The target is a DUF3467 domain-containing protein.

Target sequence: MAQQNLPEVESTTPQPQDPNAISIELSEDIAEGEYANLAMIAHSNSEFVIDFIRLMPGLPKAKVKSRIILTPEHAKRLVAALNENIERFEQANGAIKEQPNDGPLYPMGFGGKIGEA

Starting minibinder sequence: SIVVRKGGMTLRLVGDDLRINLRDGEWIVTLALDLSGFSRNRDIIEEFQRVIEILQDNSPRSQDAADAVAALRNIIERLRAQ

Backbone model:
Amino acid sequence: MAQQNLPEVESTTPQPQDPNAISIELSEDIAEGEYANLAMIAHSNSEFVIDFIRLMPGLPKAKVKSRIILTPEHAKRLVAALNENIERFEQANGAIKEQPNDGPLYPMGFGGKIGEA
Amino acid sequence: SIVVRKGGMTLRLVGDDLRINLRDGEWIVTLALDLSGFSRNRDIIEEFQRVIEILQDNSPRSQDAADAVAALRNIIERLRAQ
């Protein structure tokens, strides 16, 4: 919901006496969002790190626009939630074009031959 | 499409999707680049050079990253020859 033209997140009842209230704030810088065409996803035994990066012709440097750190469990839940949302998009809009899955790998080494799927 | 594998590094370029998997110490790293906004070899080459810089800056001691850089440089040479 775009928000109601209200200046506040939700339930805009300011009650200064509730020290445990949690509100969600979306600043303008964050609300504009960031386009990203490169994702770096890395994991160790204890955490996943996802970096979203934008590459464009003519830009001198690529910068990480957002870095998110997740536990392995949270990363798995994120994938499931995203997949569910994508399925709903496809039910409403038709299938999203996907690239083919990897074909067989050619372990010939780079110097000898570039394999093709 | 192009598929390269060496050691723990894999690189796959299929259509507009470049995907690189590699190891850097205890980290398993995947890079996924969408090239659909780039149609000229010159533009694609610039993006691959930027990926090379990212790998060199973020994984300077990883042999897998060095192997990925070499693979990208070979692909760049092939693109320049077209």

All structures and binding outcomes described here are computational estimates, and none has been measured.

## Trial 1: L33V and A70Y

The predicted affinity conferred by L33V and A70Y trails far behind that of the starting design, which remains the parent. Binder L33, in strand 4, packs against target N37, L38 and L55, whereas binder A70, in helix 2, makes no steady contact. The variant cannot be placed confidently. Valine may be too short to fill the leucine site, although the tyrosine could also contribute.

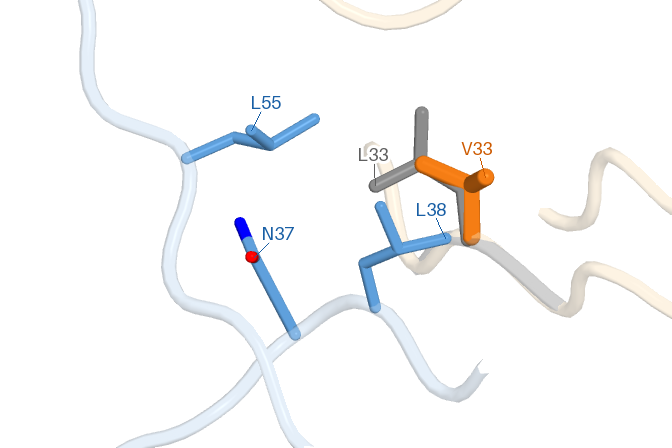
L33V laid onto the parent's pose near target N37, L38 and L55, with the old side chain gray, the new one orange and target residues blue. Dashes in these pictures mark polar contacts in a single prediction; a bond that most other predictions lack is treated as absent in the text.

## Trial 2: I28R and R50Q

Our model estimates that I28R and R50Q greatly boost binding, and both are carried forward. In strand 4, R28 retains the isoleucine's packing and backbone hydrogen bonding with target H43. In helix 1, R50 packs against target L59 and hydrogen-bonds to its backbone; Q50 instead lies against target L55 and bonds to the backbone of M56 and L59. The shorter amide plausibly suits this loop better, but neither substitution is tested alone.

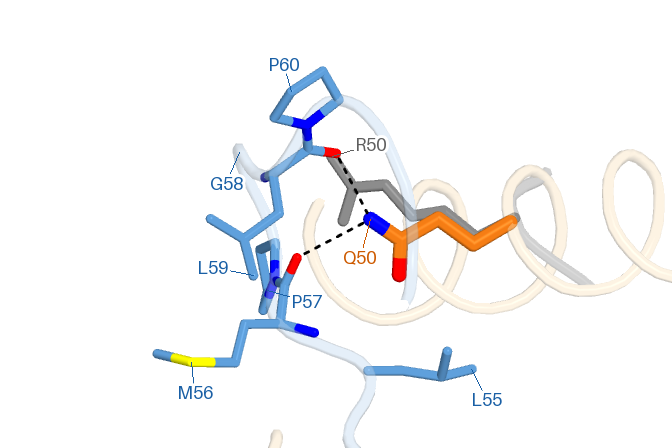
R50Q beside target residues L55 to P60.

## Trial 3: D16M and Q50I

Grafting D16M and Q50I onto the parent is predicted to loosen its grip sharply, and neither is kept. Binder loop residue D16 only grazes target Q99, while Q50 hydrogen-bonds to the target backbone at M56 and L59. No reliable pose emerges, but an isoleucine side chain cannot form those bonds, which suggests one cause.

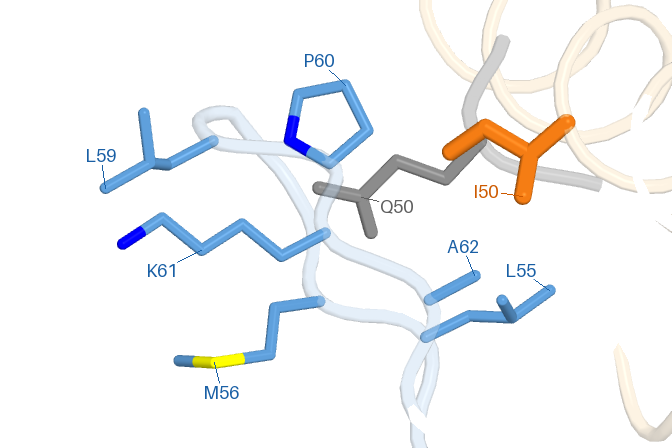
Q50I with target L55, M56 and L59 to A62.

## Trial 4: T30W and L31Y

When T30W and L31Y are introduced, the modelled complex is much weaker, so the parent stands. In strand 4, T30 pairs its backbone with target I41, and L31 rests on target L38 and M40. The variant's placement is uncertain; adjacent aromatic rings may be too bulky for these closely paired strands.

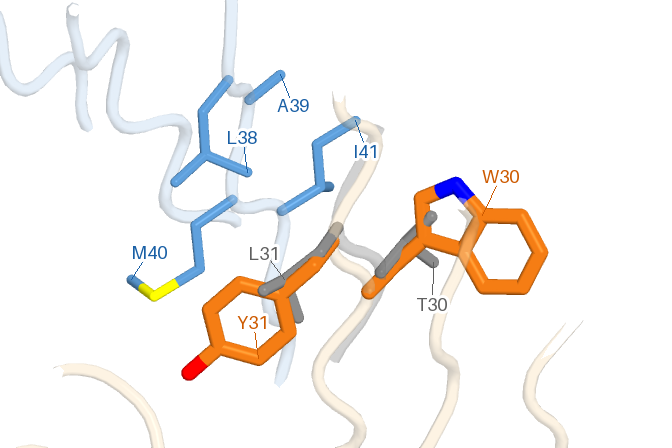
T30W and L31Y alongside target L38 to I41.

## Trial 5: G15I and F38W

G15I and F38W, applied to the parent, yield a far looser predicted binder and are discarded. Both lie in binder loops, where G15 brushes target Q99 and F38 packs against target P57. The new contacts cannot be assigned with confidence. Either the loss of glycine's flexibility or the larger indole ring could be responsible.

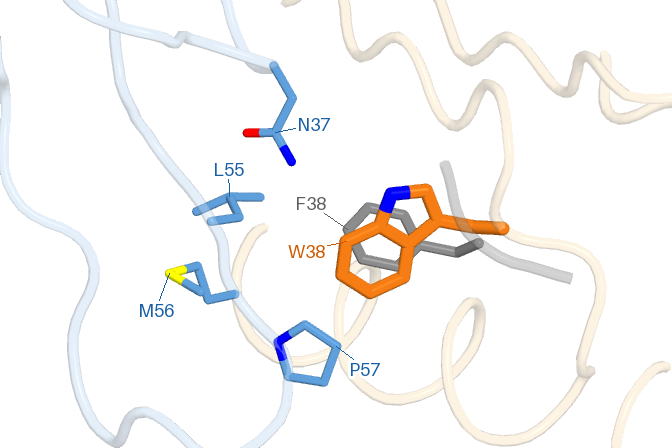
F38W with target N37, L55, M56 and P57.

## Trial 6: F38L and I54A

The computed affinity conferred by F38L and I54A exceeds that of the parent, and both are retained. Binder L38 preserves the contact with target P57. In helix 1, A54 gives up the isoleucine's marginal contacts with target L38, M40, L55 and A62. The pose shifts, and binder E47 gains a hydrogen bond to target N37, so the benefit may arise from repositioning.

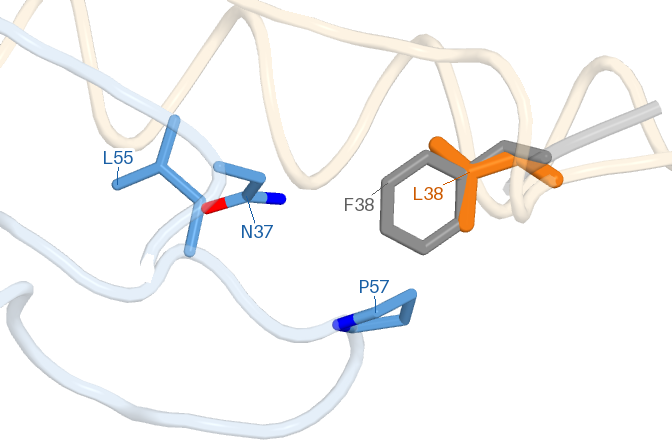
F38L near target N37, L55 and P57.

## Trial 7: D43E and E46R

Our model estimates that D43E and E46R strongly diminish binding, and the parent is kept. Both original helix 1 residues pack against target P57, and E46 also hydrogen-bonds to the backbone of target G58. Neither replacement holds a steady contact, and in the shifted pose binder L38 and E47 also lose P57. Disengagement from this proline probably accounts for the decline.

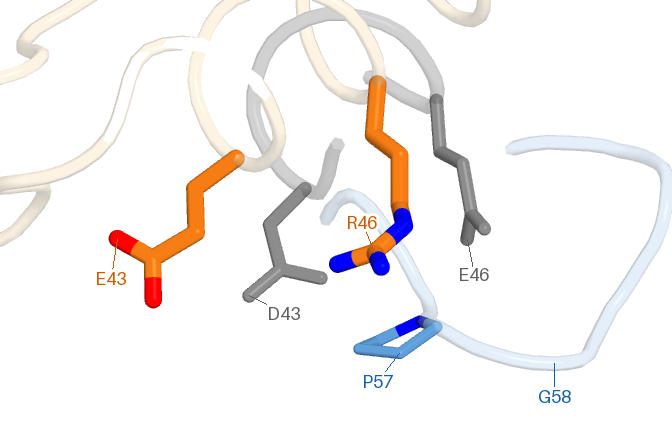
D43E and E46R with target P57 and G58.

## Trial 8: R5M and E53K

Grafting R5M and E53K onto the parent greatly loosens its predicted grip, so neither is adopted. In strand 1, M5 loses the arginine's glancing contacts with target E116 and A117. In helix 1, E53 has no steady partner, whereas K53 meets target K61. The binder moves, and its L38 leaves target P57. Bringing like charges together may contribute to the loss.

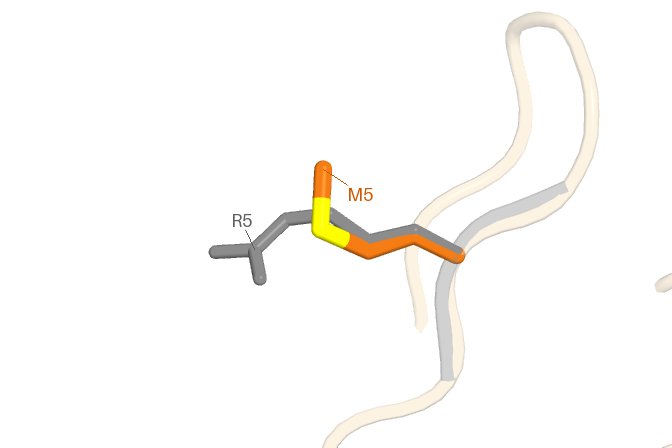
R5M, with the parent laid onto the new pose and no target residue close enough to draw.

## Trial 9: T30R and L33V

When T30R and L33V are introduced, the complex is predicted to be far weaker, and both are dropped. The parent's T30 pairs with the backbone of target I41, and its L33 contacts target N37, L38 and L55. The variant has no dependable pose. The resemblance to trial 1 casts suspicion on L33V without isolating it.

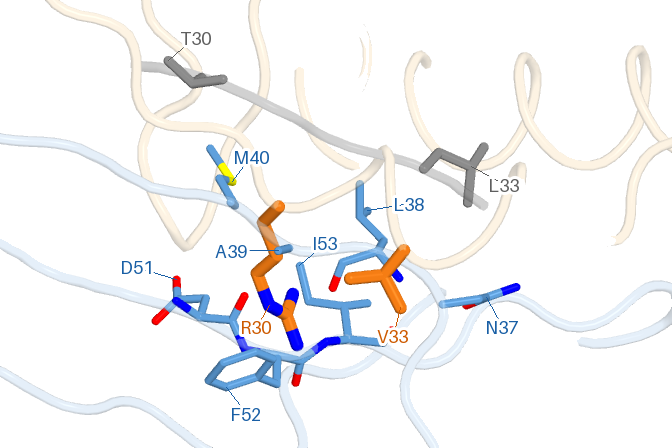
T30R and L33V laid onto the parent's pose, with target N37 to M40 and D51 to I53.

## Trial 10: V14I and D34K

V14I and D34K yield a much looser binder in the model, leaving the parent in place. Binder V14, in strand 2, sits against target P100, and binder D34, in strand 4, pairs with the backbone of target N37. The variant cannot be positioned reliably. Both interactions could in principle survive these substitutions, so the contacts do not explain the result.

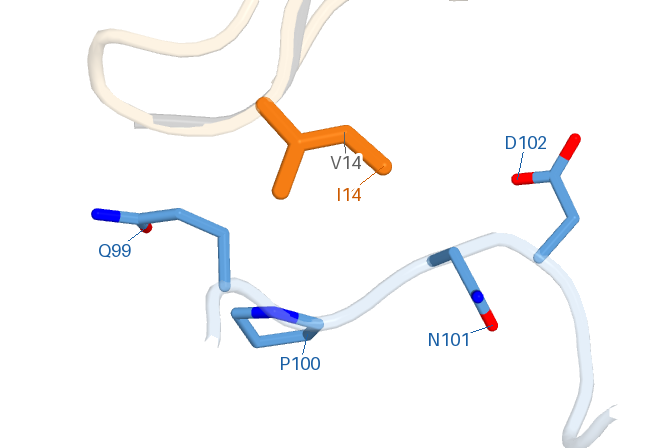
V14I laid onto the parent's pose beside target Q99 to D102.

## Trial 11: N21R and A32W

The predicted affinity with N21R and A32W falls far below that of the parent, which is retained. Binder position 21, in strand 3, has no steady contact before or after. In strand 4, W32 keeps the alanine's backbone pairing with target A39 and adds packing against target N37 and A39. The pose shifts, perhaps to accommodate the ring, but these contacts offer no clear cause.

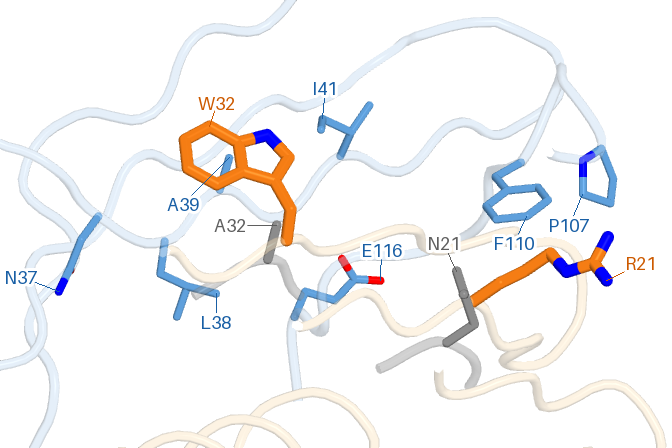
N21R and A32W with target residues including N37, L38, A39 and I41.

## Trial 12: L31K and Q50F

Our model estimates that L31K and Q50F severely diminish binding, and neither is kept. With no trustworthy pose, any explanation rests on the parent's contacts. Lysine would put a charge where binder L31 meets hydrophobic target L38 and M40, and phenylalanine cannot reproduce the hydrogen bonds from binder Q50 to target M56 and L59.

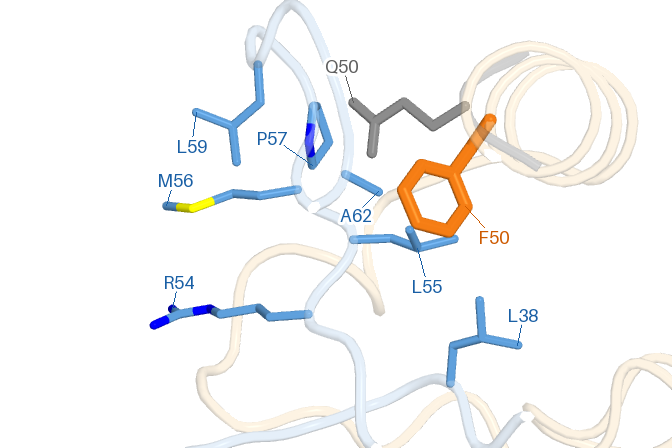
Q50F laid onto the parent's pose, with target residues including L55, M56, P57 and L59.

## Trial 13: L38F and E47V

Grafting L38F and E47V onto the parent improves its predicted grip, and this variant becomes the parent. The restored binder F38 contacts target P57, as the leucine does. In helix 1, V47 loses the glutamate's hydrogen bond to target N37 but still packs against target L55 and P57 as the pose shifts. A nonpolar side chain may suit that surface better than a carboxylate, although the two substitutions are not separated.

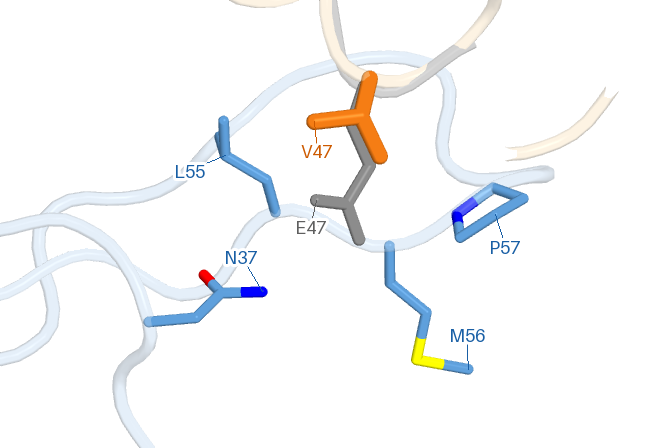
E47V with target N37, L55, M56 and P57.

## Trial 14: D34Y and Q50I

When D34Y and Q50I are introduced, the computed complex is much weaker, and the parent stays. Y34 keeps its backbone pairing with target N37 but loses the aspartate's packing there. I50 exchanges the hydrogen bonds to target M56 and L59 for faint contacts with L55, M56, L59, P60 and A62. The altered pose brings binder I2 and R78 against target I114, apparently without compensating. As in trials 3 and 12, loss of the amide is a plausible contributor.

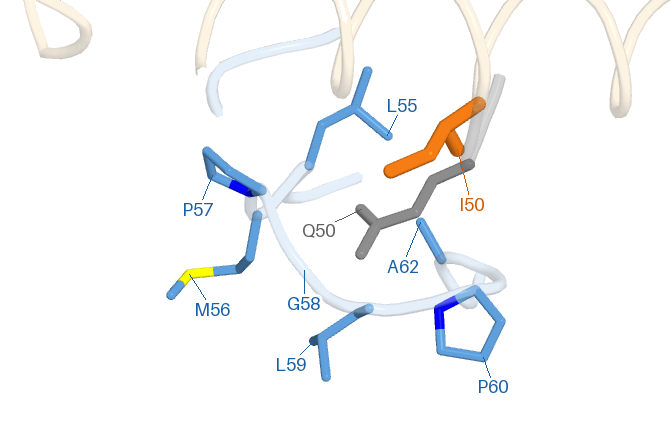
Q50I beside target L55 to P60 and A62.

## Trial 15: E26D and D43E

E26D and D43E yield a binder predicted to be roughly equivalent to the parent and are not carried forward. Either acid at binder loop position 26 only skims target H43 and S44, and binder E43 packs against target P57 as D43 does. This tolerance points toward E46R as the larger liability in trial 7, although the parent differs.

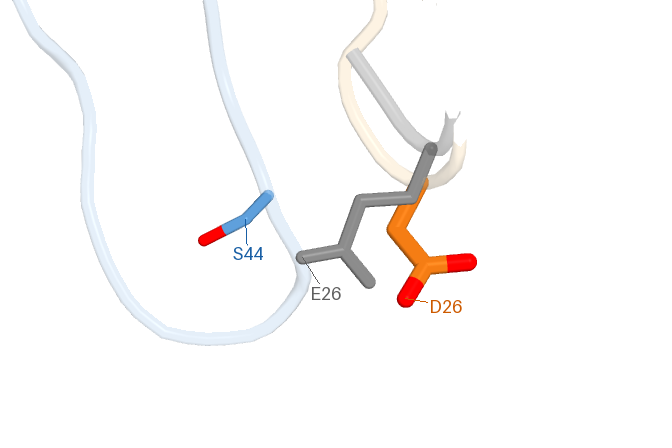
E26D next to target S44.

## Trial 16: R12Y and V47L

The expected affinity conferred by R12Y and V47L about equals that of the parent, which is retained. In strand 2, Y12 reaches target L105, where the parent's R12 has no steady contact. Binder L47 adds target M56 to the valine's contacts with L55 and P57. The additional packing brings no evident net benefit.

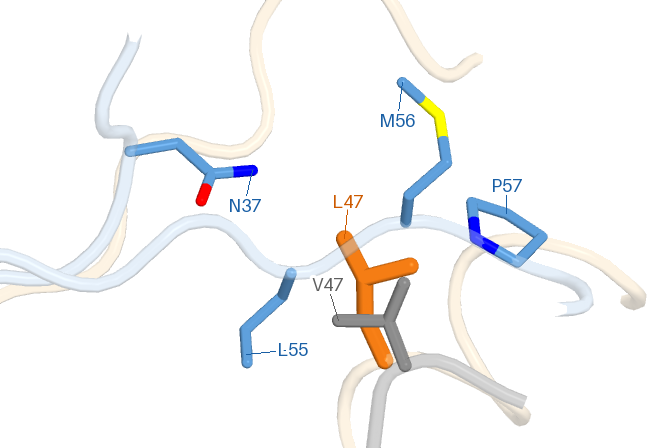
V47L with target N37, L55, M56 and P57.

## Final design and predicted preferences

The best design overall is that of trial 13, which differs from the start by I28R, E47V, R50Q and I54A. Its interface is modelled with confidence, and its predicted binding is far stronger than that of the start.

Final sequence: SIVVRKGGMTLRLVGDDLRINLRDGEWRVTLALDLSGFSRNRDIIEVFQQVIEALQDNSPRSQDAADAVAALRNIIERLRAQ

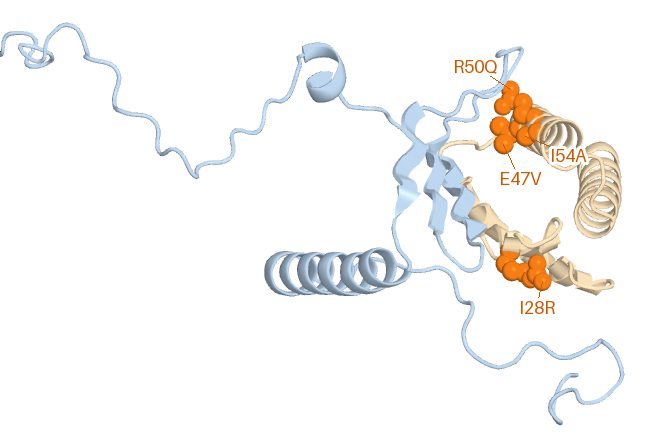
The final complex, with the target pale blue, the binder pale orange and side chains that differ from the start as orange spheres.

The predictions favor a binder whose strand 4 pairs with the target strand, with binder positions 28, 30, 32 and 34 bonding through the backbone to target H43, I41, A39 and N37, respectively. Hydrophobic side chains alternate with these: binder W27 covers target A42 to S44, E47 and V49; binder V29 meets target A42; and binder L31 and L33 cover target L38, M40 and L55. Binder V14 adds a nonpolar contact with target P100.

At the target loop from L55 to L59, the predictions favor nonpolar packing combined with hydrogen bonds to the backbone. Binder F38 and a valine or leucine at 47 supply packing around target P57, joined by acidic residues at binder 43 and 46. Binder E46 bonds to target G58, and a glutamine at binder 50 bonds to target M56 and L59. Alanine suffices at binder 54.

The predictions disfavor bulky replacements at binder positions 30 to 32, a charge at 31, a shorter side chain at 33, lysine or tyrosine at 34, tryptophan at 38, positive charges at 46 or 53, and hydrophobic residues at 50. Because every trial combines two substitutions, each single-position preference remains an inference.